User: The target is a DUF1330 domain-containing protein from Pseudomonadota. How does this antibody Fv sit on it?

Target: MPAAYMIVQIKITREEGWPEYRQKVAELFARHGGRHLVRGGPVEVLEGSYDGRRLVIFEFPSMDVIRSVWDSPDYAEVKKLREGAGELDVWAVPGV

Starting design: VH: EVQLVQSGAEVKKPGESLKISCKGSGYTYTNHLLAWVRQMPGKGLEWMGMILFGPGYTRYSPSFQGQVTISADKSITTAYLQWSSLKASDTAMYYCARDLDIIIKGESYWGQGTLVTVSS VL: DIVMTQTPLSSPVTLGQPASISCRSSQSLVYDGGITFLSWLQQRPGQPPRLLIYKVSNRASGVPDRFSGSGAGTDFTLKISRVEAEDVGVYYCMQLRGLLGTFGGGTKVEIK

Reply: Numbering each chain sequentially, heavy-chain Leu52, Pro55 and Tyr57 gather around target Val65, while heavy-chain Asp99 and Ile103 meet target Arg31. Light-chain Asp32 and Lys55 form salt bridges with target Arg39 and Glu27, respectively. Every structure and binding effect here is computed, not measured.

User: Does heavy-chain Gly106 to Tyr compromise recognition of the target?

Reply: No, predicted recognition improves, and this becomes the working design. Glycine in CDR-H3 has no steady contact, whereas tyrosine reaches target Arg31 and Asp74, hydrogen-bonding to the latter.

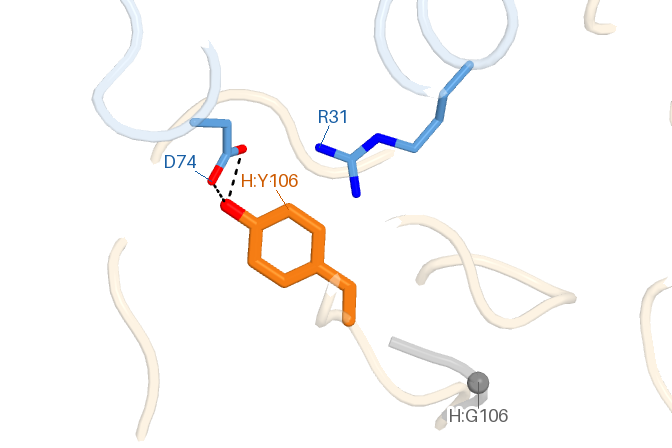
Heavy-chain Gly106 (gray, overlaid on the new pose) to Tyr (orange), with target Arg31 and Asp74 (blue). Here and below, any dashes link polar atoms that lie close in one sampled model; a bond that most other predictions lack is treated as absent in the text.

User: Would heavy-chain Pro55 to Ser plus Ile103 to Leu strengthen the grip?

Reply: No, the predicted grip is far weaker. Proline in CDR-H2 rests against target Asp64, Val65 and Ser68, and isoleucine in CDR-H3 against target Arg31. The mutant cannot be placed reliably, and neither edit can be singled out.

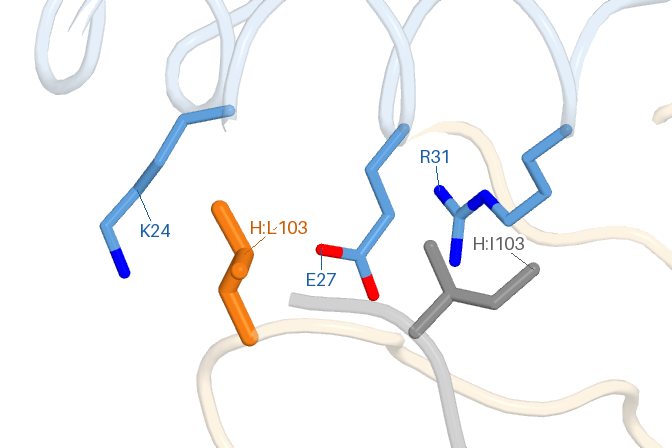
Heavy-chain Ile103 to Leu, overlaid on the earlier pose, with target Lys24, Glu27 and Arg31.

User: Does heavy-chain Tyr57 to Met make the binder stickier?

Reply: No, it is predicted to be about equally sticky, so tyrosine stays. Both side chains cover target Pro61 and Val65, suggesting that nonpolar contact matters more than the ring at this CDR-H2 position.

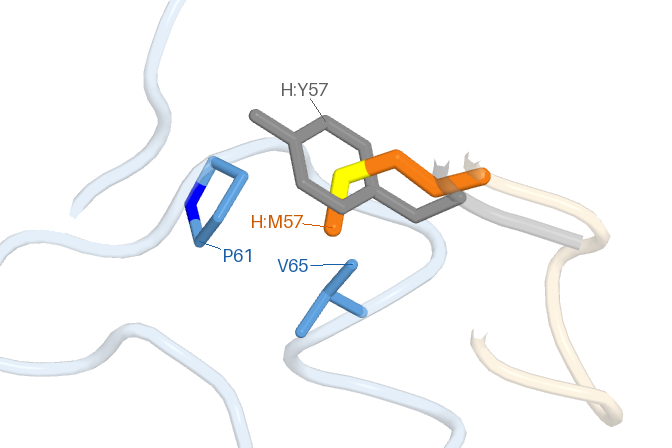
Heavy-chain Tyr57 to Met, with target Pro61 and Val65.

User: If heavy-chain Pro55 to Ile were adopted, would it be worth keeping?

Reply: No, predicted binding declines sharply. No trustworthy pose emerges, but the branched side chain may crowd proline's spot against target Asp64, Val65 and Ser68.

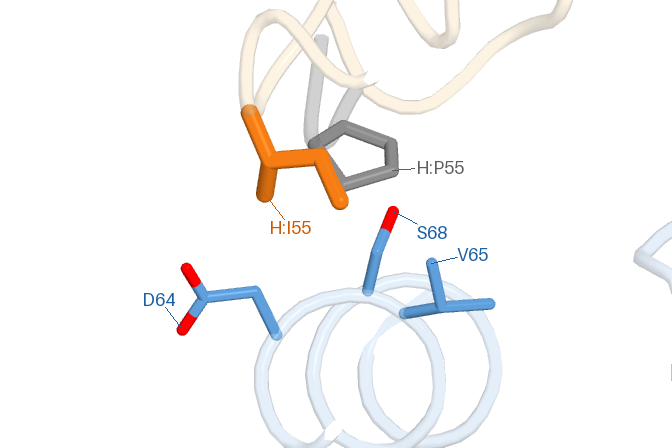
Heavy-chain Pro55 to Ile, with target Asp64, Val65 and Ser68.

User: Is heavy-chain Tyr57 to Pro with light-chain Asp32 to Tyr an upgrade over the working design?

Reply: No, it is a large predicted downgrade, with an uncertain pose. Tyrosine cannot replace the CDR-L1 aspartate's salt bridge to target Arg39 and may forfeit its hydrogen bonds to target His36. Proline could also distort CDR-H2, so either edit may be responsible.

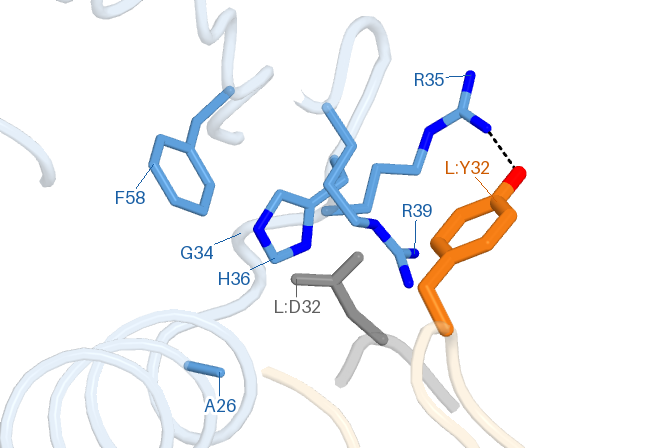
Light-chain Asp32 to Tyr, with target Arg35, His36 and Arg39.

User: Is heavy-chain Asn31 to Arg likely to make the binder stickier?

Reply: No, it is expected to be far less sticky. The CDR-H1 asparagine hydrogen-bonds to target Ser68, while arginine only grazes target Arg67, Ser68 and Asp71. The binder shifts, perhaps to accommodate the longer side chain, and heavy-chain Leu52 and Pro55 lose target His32 and Val65, respectively.

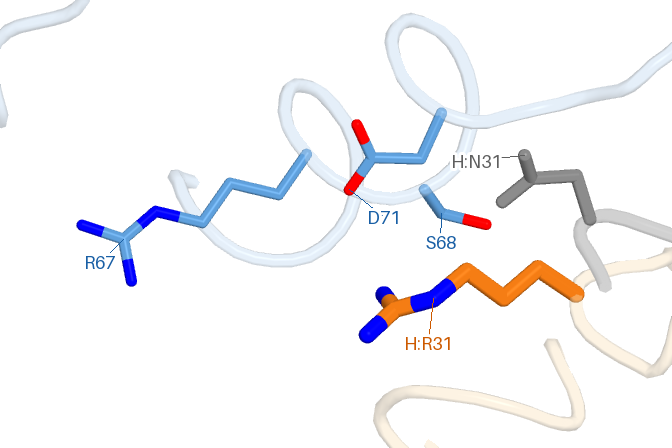
Heavy-chain Asn31 to Arg, overlaid in the new pose, with target Arg67, Ser68 and Asp71.

User: Does heavy-chain Pro55 to His with light-chain Phe37 to Val compromise recognition?

Reply: Yes, predicted recognition suffers badly. Histidine may be too bulky beside target Val65, and valine may fall short of target Ala30, which the CDR-L1 phenylalanine touches. Without a dependable pose, both remain guesses.

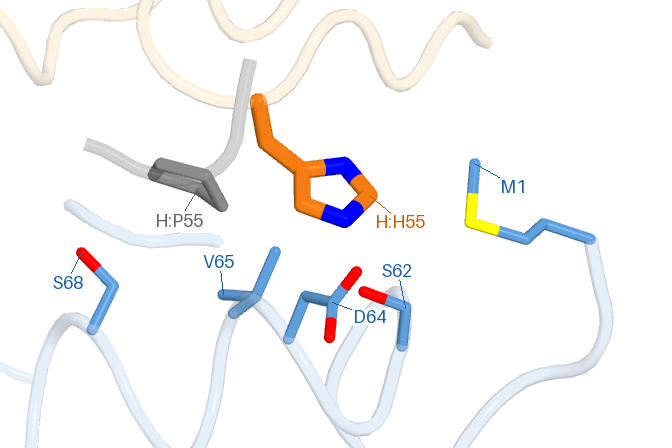
Heavy-chain Pro55 to His, with target Asp64, Val65 and Ser68.

User: Would heavy-chain Pro55 to Ala strengthen the grip?

Reply: Yes, modelled binding strengthens, and the edit is kept. Alanine still meets target Asp64 and Val65 but gives up Ser68, so contacts alone do not explain the gain. A small nonpolar residue may fit best, consistent with the isoleucine mutant and the paired serine and histidine mutants.

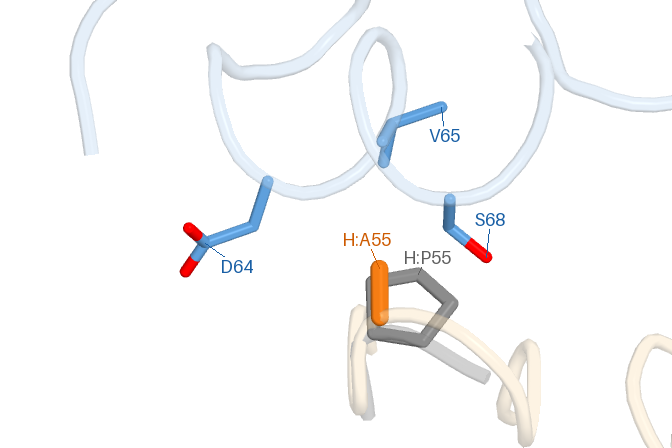
Heavy-chain Pro55 to Ala, with target Asp64, Val65 and Ser68.

User: Does heavy-chain Ile102 to Gly with light-chain Gly33 to Leu make the binder stickier?

Reply: Yes, it is predicted to be stickier, and both edits join the working design. In CDR-L1, leucine lies against target Arg22 and Arg39, where glycine offers almost nothing. Neither residue at heavy-chain 102 holds the target, but nearby Lys105 gains a salt bridge to target Asp74. Meanwhile, heavy-chain Tyr106 loses that aspartate, and heavy-chain Asp99 loses target Arg31. The credit cannot be divided.

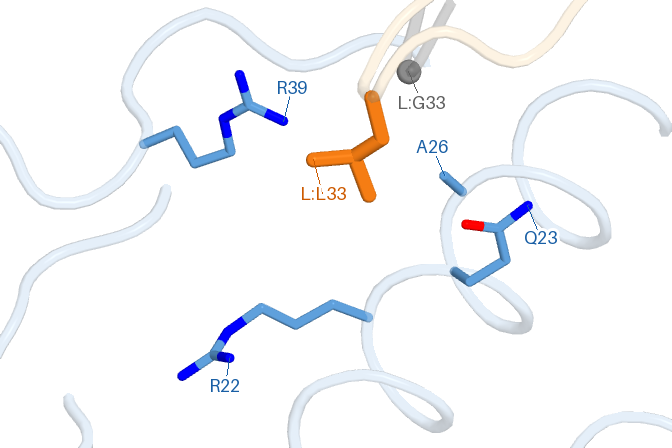
Light-chain Gly33 to Leu, with target Arg22, Ala26 and Arg39.

User: If heavy-chain Leu33 to Lys and light-chain Arg97 to Gln were adopted, would they be worth keeping?

Reply: No, computed binding falls steeply. Both original residues skim target Arg31. Lysine in CDR-H1 hydrogen-bonds to its backbone, while glutamine in CDR-L3 makes no lasting contact. The pose moves, costing heavy-chain contacts with target Ser68, Val65 and Pro61, which probably outweighs the new bond.

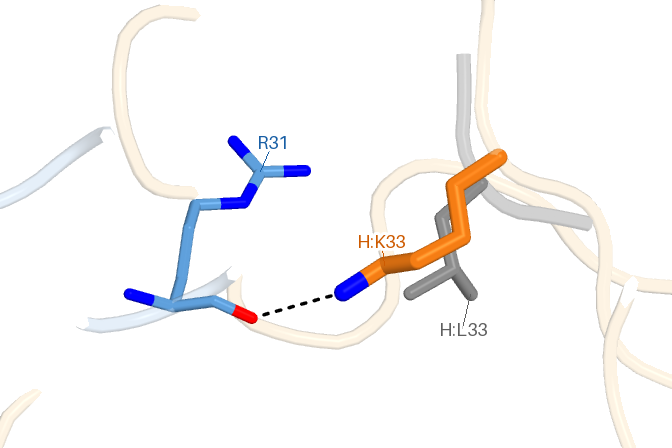
Heavy-chain Leu33 to Lys, overlaid in the new pose, with target Arg31.

User: Is heavy-chain Gly54 to Phe with light-chain Leu33 to Pro an upgrade?

Reply: No, it is a predicted sideways move, and neither is kept. Phenylalanine in CDR-H2, like glycine, only brushes target Ser68. Proline gives up leucine's packing on target Arg22 and Arg39, perhaps offset by new light-chain contacts with target Ala26 and Glu27.

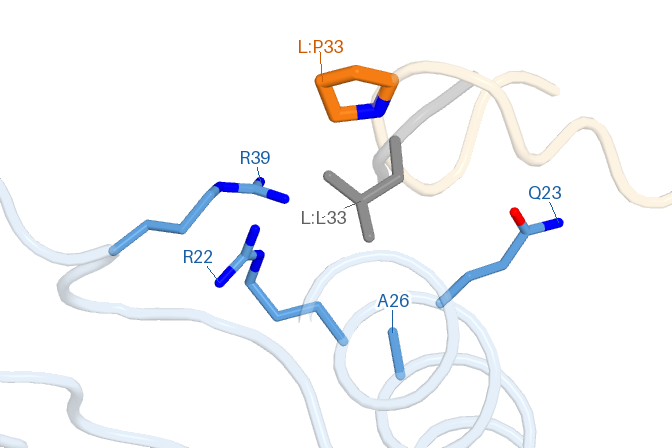
Light-chain Leu33 to Pro, with target Arg22, Ala26 and Arg39.

User: Is heavy-chain Asp101 to Leu likely to make the binder stickier?

Reply: No, it is expected to be less sticky. Leucine in CDR-H3 still touches target Arg31 but cannot form aspartate's salt bridge, suggesting that charge matters here. Heavy-chain Lys105 also loses its bridge to target Asp74.

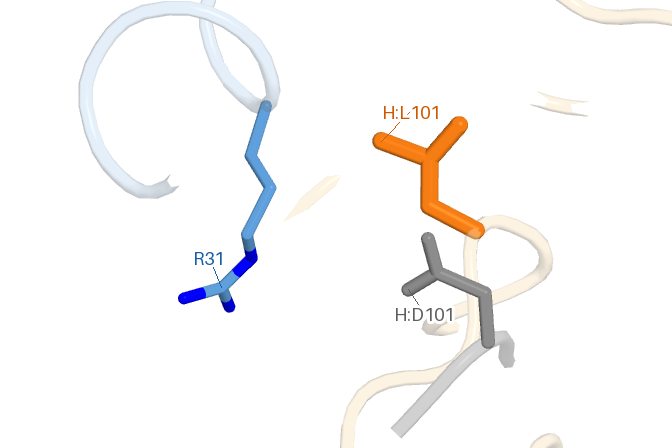
Heavy-chain Asp101 to Leu, with target Arg31.

User: Does heavy-chain Leu33 to Glu plus Gly102 to Thr compromise recognition?

Reply: Yes, predicted recognition is compromised. Glutamate, like leucine, scarcely reaches target Arg31, and threonine adds only a glancing touch on target Asp74. Heavy-chain Asp99 regains its salt bridge, but lost packing by heavy-chain Ile103 and Ile104 across target Glu27, Leu28 and Arg31 may cost more.

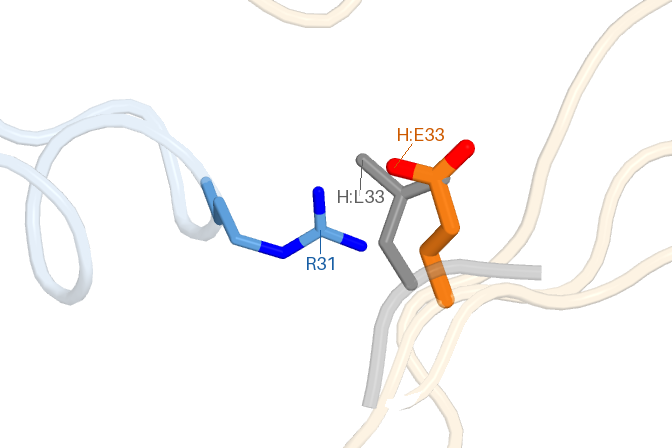
Heavy-chain Leu33 to Glu, with target Arg31.

User: Would heavy-chain Asp99 to Glu strengthen the grip?

Reply: No, the modelled grip weakens. Neither CDR-H3 residue steadily contacts the target in this design, so the effect seems indirect: heavy-chain Ile104 loses target Asp74, and light-chain Leu99 loses target Arg31.

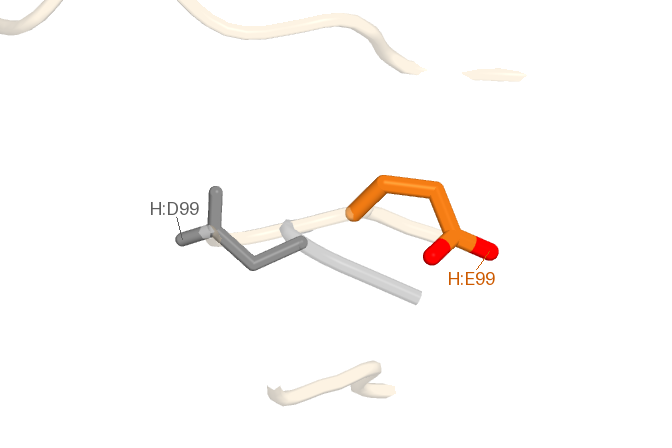
Heavy-chain Asp99 to Glu, with no target residue near enough to draw.

User: Does heavy-chain Tyr29 to Asp with light-chain Leu33 to Tyr make the binder stickier?

Reply: Yes, it is predicted to be stickier, and both edits are kept. The broad light-chain tyrosine retains target Arg22 and Arg39 and adds Ala26 and His36. The CDR-H1 aspartate settles against target Pro73, which its predecessor only grazes in the working design, though it approaches the like-charged target Asp74. Neither edit's share is isolated.

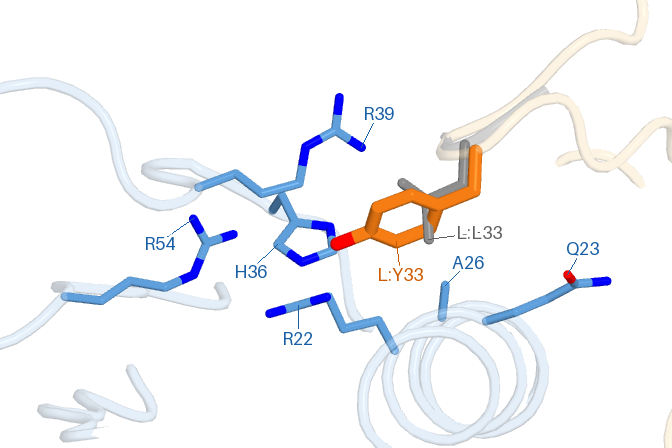
Light-chain Leu33 to Tyr, with target Arg22, Ala26, His36 and Arg39.

User: Which design is best overall?

Reply: This last mutant, confidently placed and predicted to bind far better than the start. It carries heavy-chain Tyr29 to Asp, Pro55 to Ala, Ile102 to Gly and Gly106 to Tyr, plus light-chain Gly33 to Tyr.

Final design: VH: EVQLVQSGAEVKKPGESLKISCKGSGYTDTNHLLAWVRQMPGKGLEWMGMILFGAGYTRYSPSFQGQVTISADKSITTAYLQWSSLKASDTAMYYCARDLDGIIKYESYWGQGTLVTVSS VL: DIVMTQTPLSSPVTLGQPASISCRSSQSLVYDYGITFLSWLQQRPGQPPRLLIYKVSNRASGVPDRFSGSGAGTDFTLKISRVEAEDVGVYYCMQLRGLLGTFGGGTKVEIK

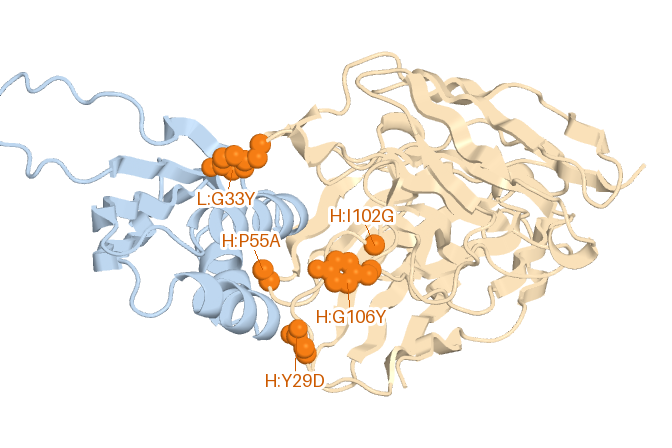
The final complex, with the target pale blue, the binder pale orange and changed side chains as orange spheres.

User: What does this target want from a binder?

Reply: The predictions favor surrounding target Arg31 with an acid at heavy-chain 101 and nonpolar side chains at heavy-chain 103 and 104 and light-chain 37 and 99. Near target Arg39, they favor light-chain Asp32 beside a large residue such as Tyr33. Heavy-chain Lys105 and light-chain Lys55 match target Asp74 and Glu27, while heavy-chain Tyr106 ends up hydrogen-bonding to target Lys24. Around target Val65, they favor nonpolar heavy-chain residues: leucine at 52, small alanine at 55, and tyrosine or methionine at 57.

On the heavy chain, they argue against bulk at 55, arginine in place of the short, hydrogen-bonding Asn31, removing the charge of Asp101, and lengthening Asp99.